# Mutating a nanobody against ribosomal protein uS15

The target was small ribosomal subunit protein uS15.

Target sequence: MSIDTQSIIENNKRSAHDTGSPEVQVALLTARIELLTKHFKIHKKDHHSRRGLLQMVNRRRSLLDYLNKKDNERYKLLIEKLGLRR

Starting nanobody, numbered sequentially along the chain: QVQLQESGGGLVQAGGSLRLSCAASGSITSSSVMGWYRQAPGKQREFVAISYRKLIIYAGSVKGRFTISRDNAKNTVYLQMNSLEPEDTAVYYCNVLAGIFWYWGQGTQVTVSA

Here is the predicted structure of the unmutated complex.
Amino acid sequence: MSIDTQSIIENNKRSAHDTGSPEVQVALLTARIELLTKHFKIHKKDHHSRRGLLQMVNRRRSLLDYLNKKDNERYKLLIEKLGLRR
Amino acid sequence: QVQLQESGGGLVQAGGSLRLSCAASGSITSSSVMGWYRQAPGKQREFVAISYRKLIIYAGSVKGRFTISRDNAKNTVYLQMNSLEPEDTAVYYCNVLAGIFWYWGQGTQVTVSA
């Protein structure tokens, strides 16, 4: 089974587009990344969905880098609250 | 499939308080993102608050006045709204990110009179 994760992610993000906050976006990406990581552990042949997962991981990294640069204290709190390393 | 049932809206005078509730059913886990958004007449839907794991985030306009909480055993999220102002008048929507899909409630009207 192949999931078109990029299309689903873009639709969901646009539905919540008024958030604006890097923290909210990172939280949403983290929830989605965890689900898709479990999916790929079970369905190793779903190559099309992996591109969407990589895009989400990259976007989260970009948002975290931005937040760290702009406001290190908010960054530290977010990492701690979400259980993310670094 | 997730179903959301909101309650607690109504008419209140400025300075008053209301508590909104949203019960979620269906495929919800304790790690789902649960939150509140609102839409005032003529405006776009805007973020109010979310709860995800240990993370709680508020919009700046409501920070210090609103409190989000959740009861994971009941799959319910709450919004305690204190010190309400006429600018808080809006339809308040519960939402849940379960997996990769957003689910929205039907909304509950909150009207704050001067």

All structures and binding effects described here were predicted by computation, and none was measured.

## Round 1: Ser31 to Asn, Tyr52 to Phe, Gly99 to Glu, Ile100 to Leu

These four mutations gave a predicted better binder than the starting design, and the variant became the reference. Binder Leu100 kept isoleucine's contacts with target Ile3 and Ile8 and also reached Leu35 and Leu36. Phe52 sat where tyrosine had, while Asn31 and Glu99 only grazed the target. The wider hydrophobic contact may have helped, but its effect was not isolated.

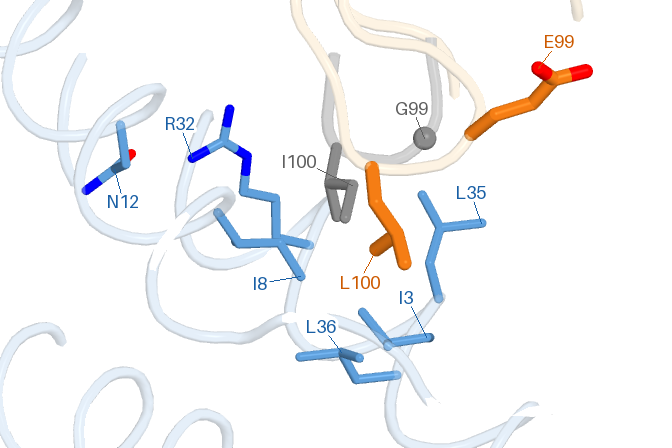
Ile100 to Leu and Gly99 to Glu near target Ile3, Ile8, Leu35 and Leu36, with old side chains gray, new ones orange and target residues blue. The close-ups each come from a single predicted structure, whose polar contacts are dashed; the text goes by what most predictions agree on, which may be fewer bonds.

## Round 2: Phe52 to Tyr, Leu100 to Ile

This double reversion behaved in the model as a binder equivalent to the reference, which was kept. Either ring at binder position 52 lay against target Ala27, Thr30, Ala31 and Leu82, and Ile100 now reached the same target residues as leucine. That weakened the case for Phe52 or Leu100 as the source of the earlier gain.

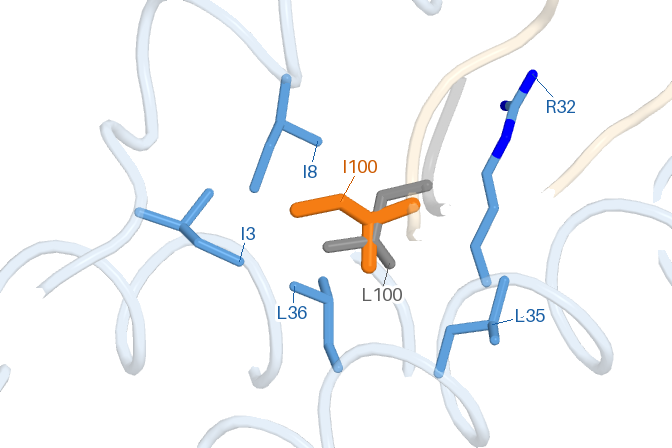
Leu100 to Ile beside target Ile3, Ile8, Leu35 and Leu36.

## Round 3: Val33 to Ser, Lys54 to Trp

Val33 to Ser with Lys54 to Trp was predicted to disfavor binding. In the reference, binder Val33 rested against target Leu28, and binder Lys54 against target Lys81. The variant could not be placed reliably, so its contacts were unknown. A polar serine may have suited Leu28 poorly, or the bulky tryptophan may have interfered.

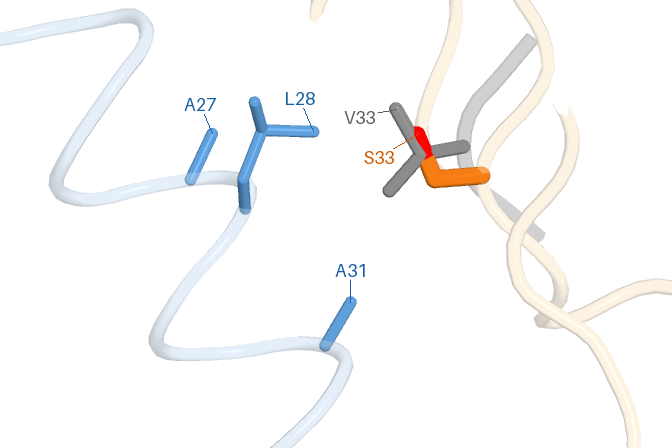
Val33 to Ser near target Ala27, Leu28 and Ala31.

## Round 4: Leu100 to Tyr

Leu100 to Tyr left predicted binding on par with the reference and was not adopted. The ring kept target Ile3, Ile8 and Leu35 and exchanged Leu36 for His39. Elsewhere, binder Trp102 gained a hydrogen bond to target Asn12, while binder Val33 and Ile50 lost hydrophobic contacts. Gains and losses may have cancelled.

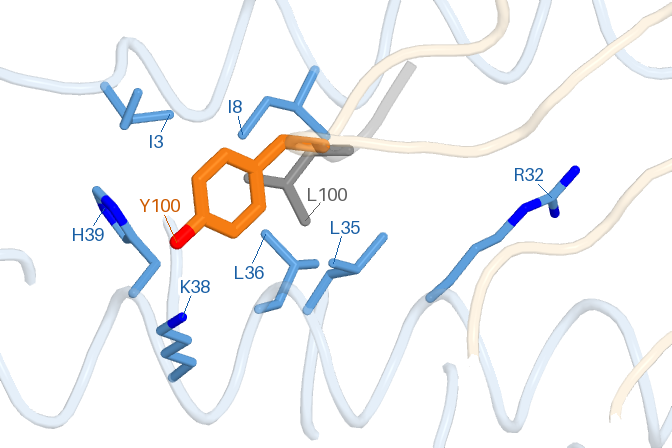
Leu100 to Tyr among target Ile3, Ile8, Leu35 and His39.

## Round 5: Ile57 to Ala

The Ile57 to Ala variant was modelled as an improved binder and became the reference. In CDR2, isoleucine had pressed against target Glu23 and Val24, whereas alanine only brushed Val24. Binder Tyr37 and Leu97 gained target Ala16 and Leu35 respectively, and binder Trp102 hydrogen-bonded to target Asn12, although binder Val33 loosened from target Leu28. Removing bulk may have let the nanobody settle better overall.

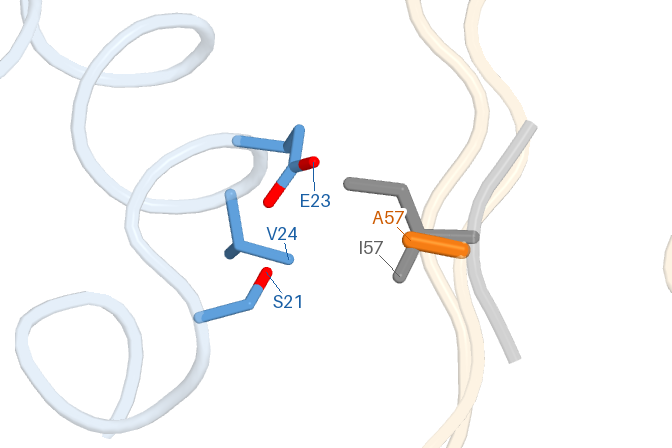
Ile57 to Ala beside target Ser21, Glu23 and Val24.

## Round 6: Arg53 to Lys

Arg53 to Lys had a neutral influence on predicted binding, so arginine stayed. Lysine preserved the salt bridge to target Glu34 and the contact with Leu82, but lost the hydrogen bond to the Leu82 backbone. That bond appeared dispensable while the positive charge remained.

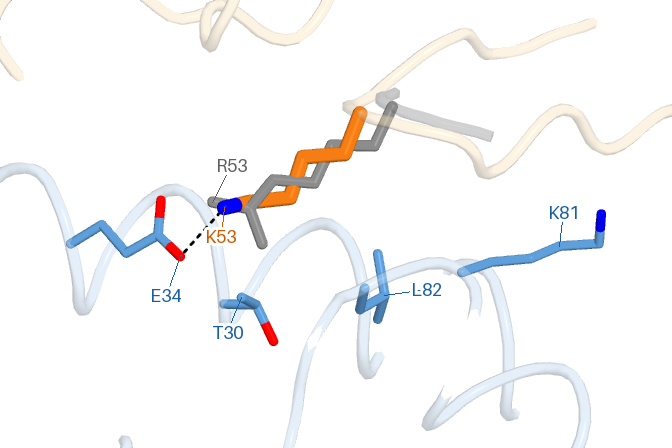
Arg53 to Lys near target Glu34 and Leu82.

## Round 7: Lys54 to Phe, Leu55 to Ser, Leu97 to Met, Phe101 to Leu

Together these mutations gave a predicted far poorer binder than the reference. No reliable complex emerged. Binder Leu55 had nestled against target Leu78, Lys81 and Leu82, a largely nonpolar surface that serine would cover badly. This was a plausible cause, but the other mutated residues had also contacted the target.

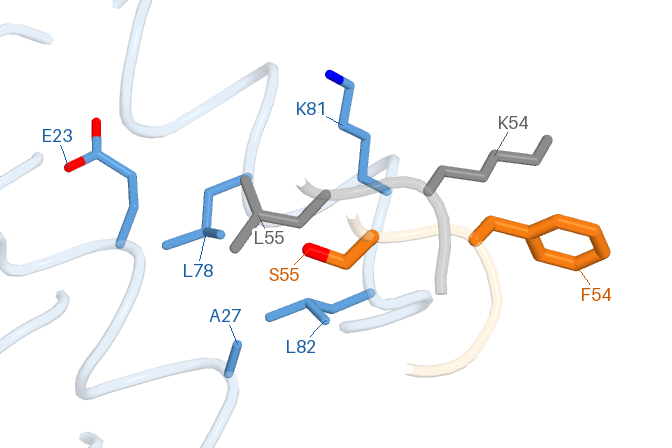
Leu55 to Ser and Lys54 to Phe near target Leu78, Lys81 and Leu82.

## Round 8: Phe52 to Thr, Arg53 to Thr, Asn95 to Pro, Phe101 to Leu

This variant behaved in the prediction as a severely compromised binder. Binder Thr52 only skimmed target Ala27, leaving the rest of phenylalanine's patch, and binder Thr53 lost the salt bridge to target Glu34, although neighboring Lys54 took it over. Binder Leu101 no longer reached target Ser7. Lost aromatic packing probably hurt, and Pro95, which made no steady contact, might have distorted CDR3.

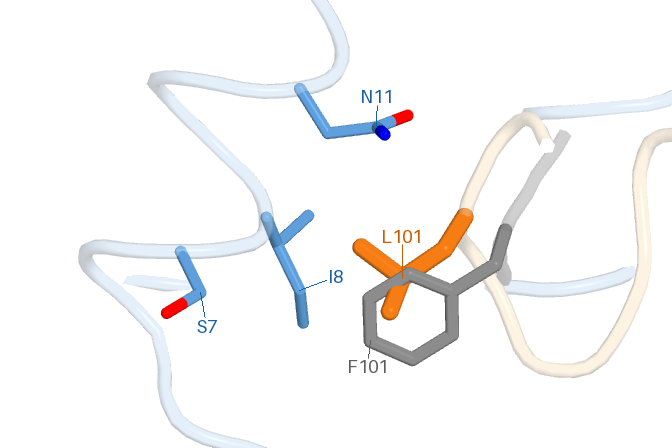
Phe101 to Leu beside target Ser7, Ile8 and Asn11.

## Round 9: Phe52 to Tyr, Arg53 to Ser, Leu55 to Met, Phe101 to Val

These mutations in CDR2 and CDR3 were computed to disfavor binding. Binder Tyr52 added a hydrogen bond to target Glu34, but Ser53 gave up the salt bridge to it. Binder Met55 left target Leu78 and Lys81 for Glu23, Val24 and Ala27, and binder Val101 made only faint contact. The new hydrogen bond apparently could not offset the losses.

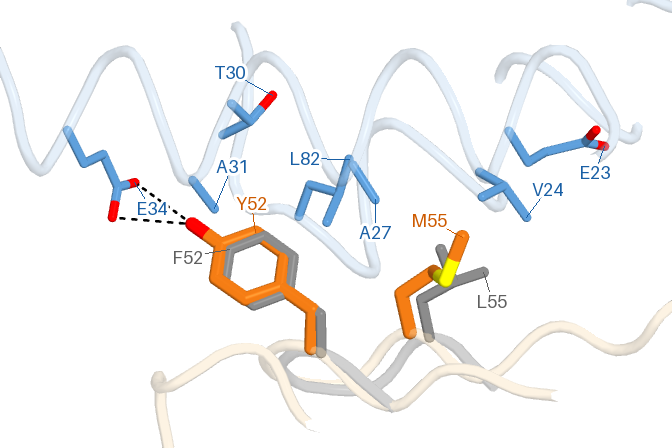
Leu55 to Met and Phe52 to Tyr near target Glu23, Ala27, Glu34 and Leu82.

## Round 10: Val33 to Leu, Leu55 to Phe

Val33 to Leu with Leu55 to Phe gave a predicted better binder, which became the reference. In CDR1, Leu33 closed onto target Leu28 and Ala31, which valine had scarcely reached. Binder Phe55 kept target Leu78, Lys81 and Leu82 and added Glu23, Val24 and Ala27, bridging two helical stretches. Both larger hydrophobic side chains seemed to fill spare room, though their contributions were not separated.

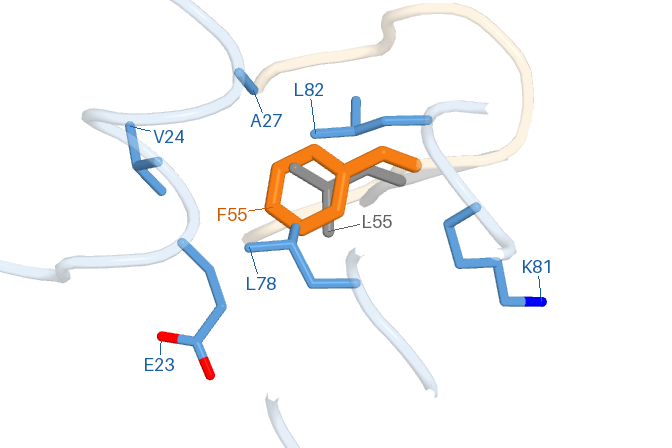
Leu55 to Phe among target Glu23, Val24, Ala27, Leu78, Lys81 and Leu82.

## Round 11: Arg53 to Lys, Lys54 to Tyr, Glu99 to Phe, Trp102 to Val

The variant with these mutations was modelled as a greatly weakened binder. Binder Trp102 had hydrogen-bonded with target Asn11 and Asn12 and lain against Ser15, His17 and Leu28, whereas valine only grazed Asn11. The nanobody shifted, its Phe101 lost contacts, and its Phe99 found no steady partner. Binder positions 53 and 54 kept their interactions, making the missing tryptophan the likeliest cause.

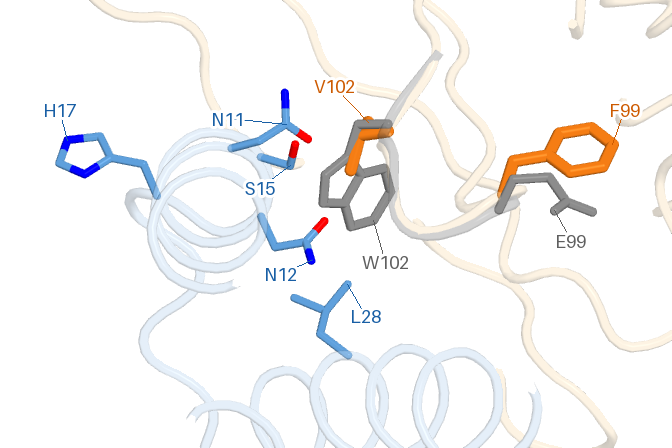
Trp102 to Val and Glu99 to Phe, with target Asn11, Asn12, Ser15 and Leu28.

## Round 12: Leu33 to Asn, Phe55 to Ala, Leu100 to Tyr, Phe101 to Tyr

This set was predicted to disfavor binding strongly, and the variant had no dependable placement. Binder Asn33 put a polar group where leucine had met target Leu28 and Ala31, and binder Ala55 removed the bridging ring. These seemed likelier causes than Tyr100, which had been neutral alone in an earlier reference, though Tyr101 could not be excluded.

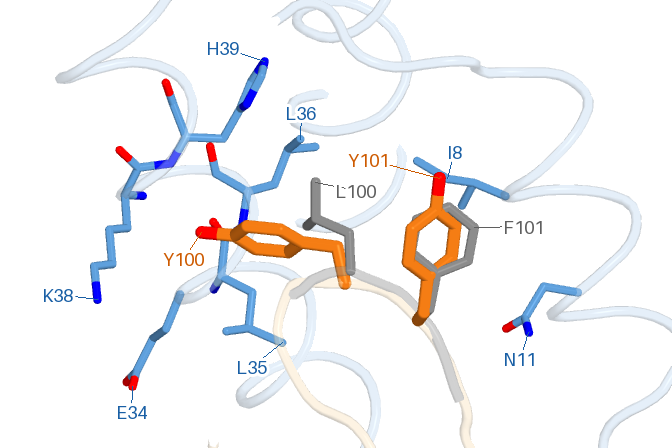
Leu100 to Tyr and Phe101 to Tyr, laid onto the reference pose near target Ile8, Asn11, Leu35 and His39.

## Round 13: Ser32 to Thr, Arg53 to Lys, Ala98 to Met, Phe101 to Gly

With these four mutations, the nanobody was expected to bind better and became the reference. Binder Lys53 kept the salt bridge to target Glu34, and binder Glu99 gained a hydrogen bond to target His39. However, Thr32 and Met98 made little or no contact, Gly101 gave up target Ser7, Ile8 and Asn11, and binder Leu100 also disengaged. Glycine may have let CDR3 relax, but the contacts did not readily explain the gain.

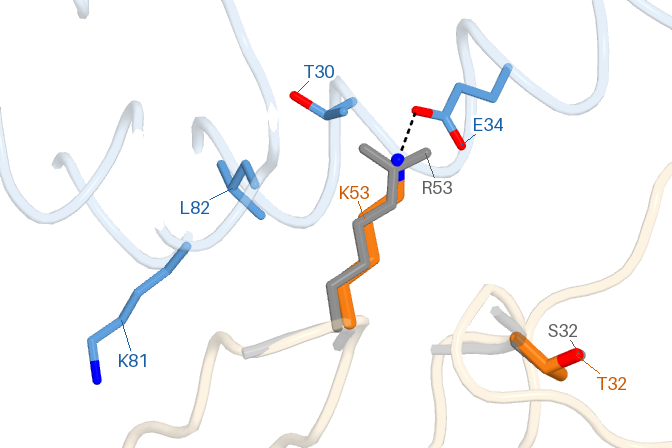
Arg53 to Lys and Ser32 to Thr, with target Thr30, Glu34 and Leu82.

## Round 14: Phe52 to Met, Lys54 to Tyr, Gly101 to Ser, Trp102 to Leu

This variant behaved in the model as a badly compromised binder. Binder Leu102 retained none of tryptophan's contacts with target Asn11, Asn12 and Leu28, and binder Met52 lost target Ala27. The nanobody moved, breaking the hydrogen bond to target His39. Contacts at binder positions 54 and 101 were unchanged, so suspicion fell on the lost aromatic rings.

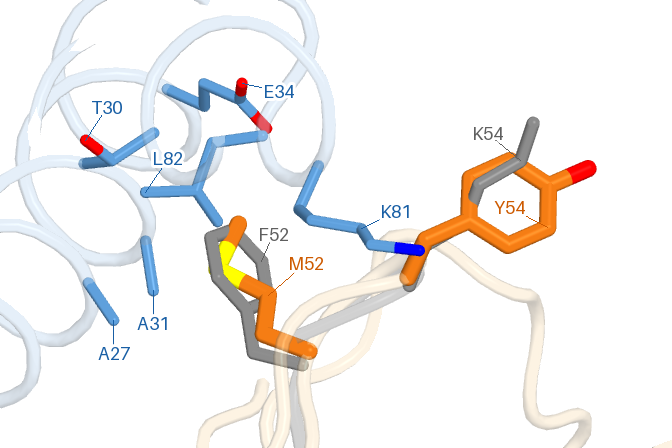
Phe52 to Met and Lys54 to Tyr near target Ala27, Ala31, Lys81 and Leu82.

## Round 15: Ile50 to Tyr, Phe55 to Tyr, Ala57 to Phe, Leu100 to Phe

These aromatic substitutions strongly disfavored predicted binding. Binder Tyr50 gained target Leu28, binder Phe57 pressed against target Val24, and binder Phe100 brushed target Ile8, but Tyr55 lost its contact with Val24. Added contacts evidently did not ensure a better fit. Bulk at position 57 may have undone the benefit of alanine, and the hydroxyl at 55 may have suited its nonpolar surroundings poorly.

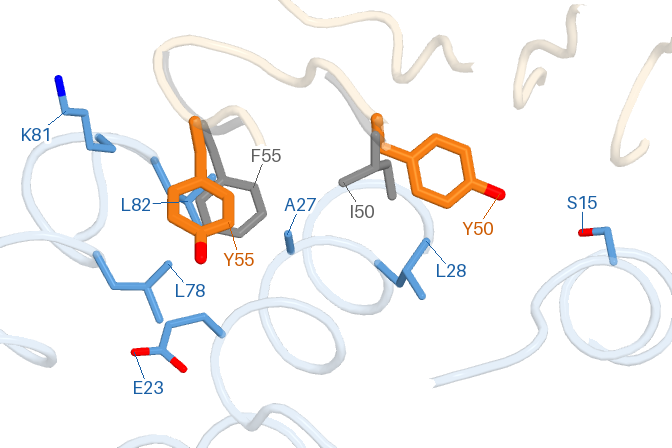
Phe55 to Tyr and Ile50 to Tyr near target Glu23, Leu28, Leu78 and Leu82.

## Round 16: Leu33 to Glu, Phe52 to Tyr, Phe55 to Tyr, Trp102 to Asp

These mutations made a far poorer binder than the reference in the prediction. No trustworthy bound arrangement was found. Binder Leu33 and Trp102 had both touched target Leu28, and burying carboxylates against that hydrophobic side chain would probably be costly. Tyr52 had been tolerated earlier, while the share of Tyr55 remained unclear.

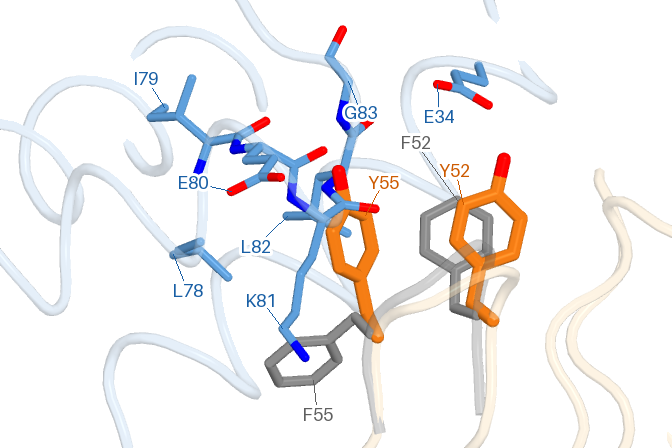
Phe55 to Tyr and Phe52 to Tyr, laid onto the reference pose near target Glu34, Leu78, Lys81 and Leu82.

## Round 17: Phe55 to His

The Phe55 to His variant was computed to be a much weaker binder. Histidine kept target Glu23, Leu78 and Leu82 but lost Val24, Ala27 and Lys81, and a new hydrogen bond from binder Trp102 to target Ser15 did not compensate. This single mutation isolated position 55, where a smaller, more polar ring apparently could not span the hydrophobic patch.

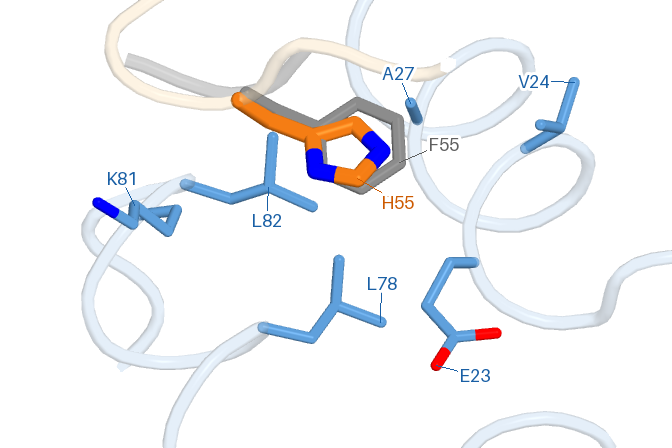
Phe55 to His among target Glu23, Val24, Ala27, Leu78, Lys81 and Leu82.

## Round 18: Leu33 to Trp, Leu97 to Ile, Met98 to Tyr, Gly101 to Lys

These mutations in CDR1 and CDR3 were predicted to disfavor binding. Binder Trp33 added target Ala27, binder Ile97 lost target Ala31 and Arg32, and Tyr98 and Lys101 had no steady partners. The nanobody shifted, bringing its Leu100 back onto the target but breaking the bond from its Glu99 to target His39. Tryptophan may have been too large, or the branching of isoleucine awkward.

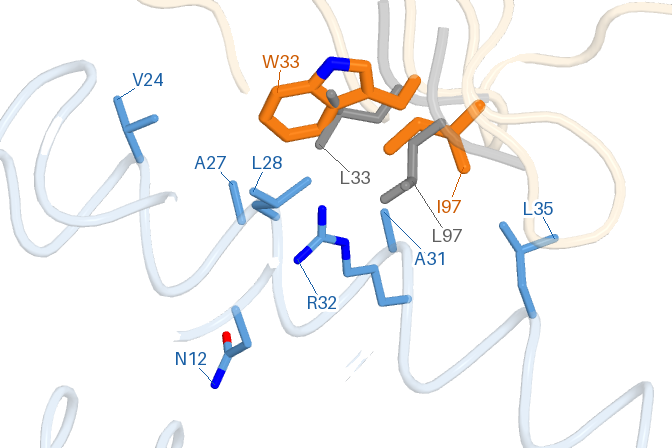
Leu33 to Trp and Leu97 to Ile near target Ala27, Leu28, Ala31, Arg32 and Leu35.

## The final design

The round 13 variant was the best overall, carrying the mutations of rounds 1, 5, 10 and 13. It was predicted to bind far better than the starting nanobody, with moderate confidence in the modelled interface.

Final sequence: QVQLQESGGGLVQAGGSLRLSCAASGSITSNTLMGWYRQAPGKQREFVAISFKKFIAYAGSVKGRFTISRDNAKNTVYLQMNSLEPEDTAVYYCNVLMELGWYWGQGTQVTVSA

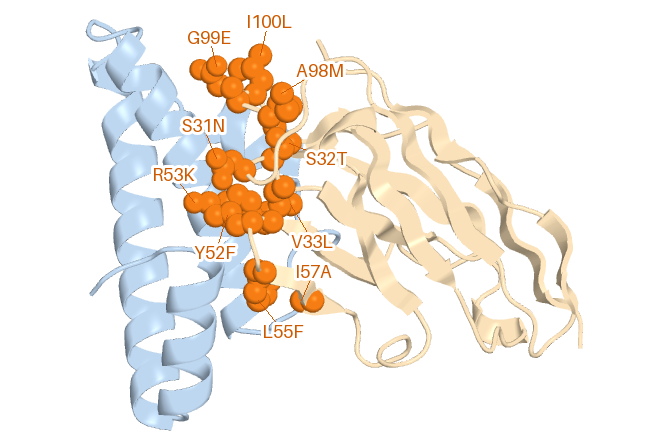
The final complex, with the target pale blue, the binder pale orange and side chains that differ from the start as orange spheres.

## What the predictions favored against uS15

The predictions favored fitted hydrophobic side chains against the target's helices. Binder Phe55 spanned the patch from target Val24 and Ala27 to Leu78 and Leu82, and had the clearest individual support. Phenylalanine or tyrosine at binder position 52 covered target Ala27, Thr30, Ala31 and Leu82, while binder Leu33 and Leu97 lay along the helix face from target Leu28 to Leu35. Binder Trp102 met target Asn11, Asn12 and Leu28, and every variant lacking it fared far worse, though each carried other mutations.

Around this core, the favored designs had arginine or lysine at binder position 53 for target Glu34, and a small residue at binder position 57. The final model also held a backbone hydrogen bond from binder Lys54 to target Lys81, and a hydrogen bond from binder Glu99 to target His39. Contacts from binder positions 100 and 101 appeared dispensable.

The predictions argued against histidine at binder position 55. Less directly, from combined mutations, they argued against other polar or small residues there, polar residues at 33, bulk at 57, and losing the charge at 53 or the rings at 52 and 102.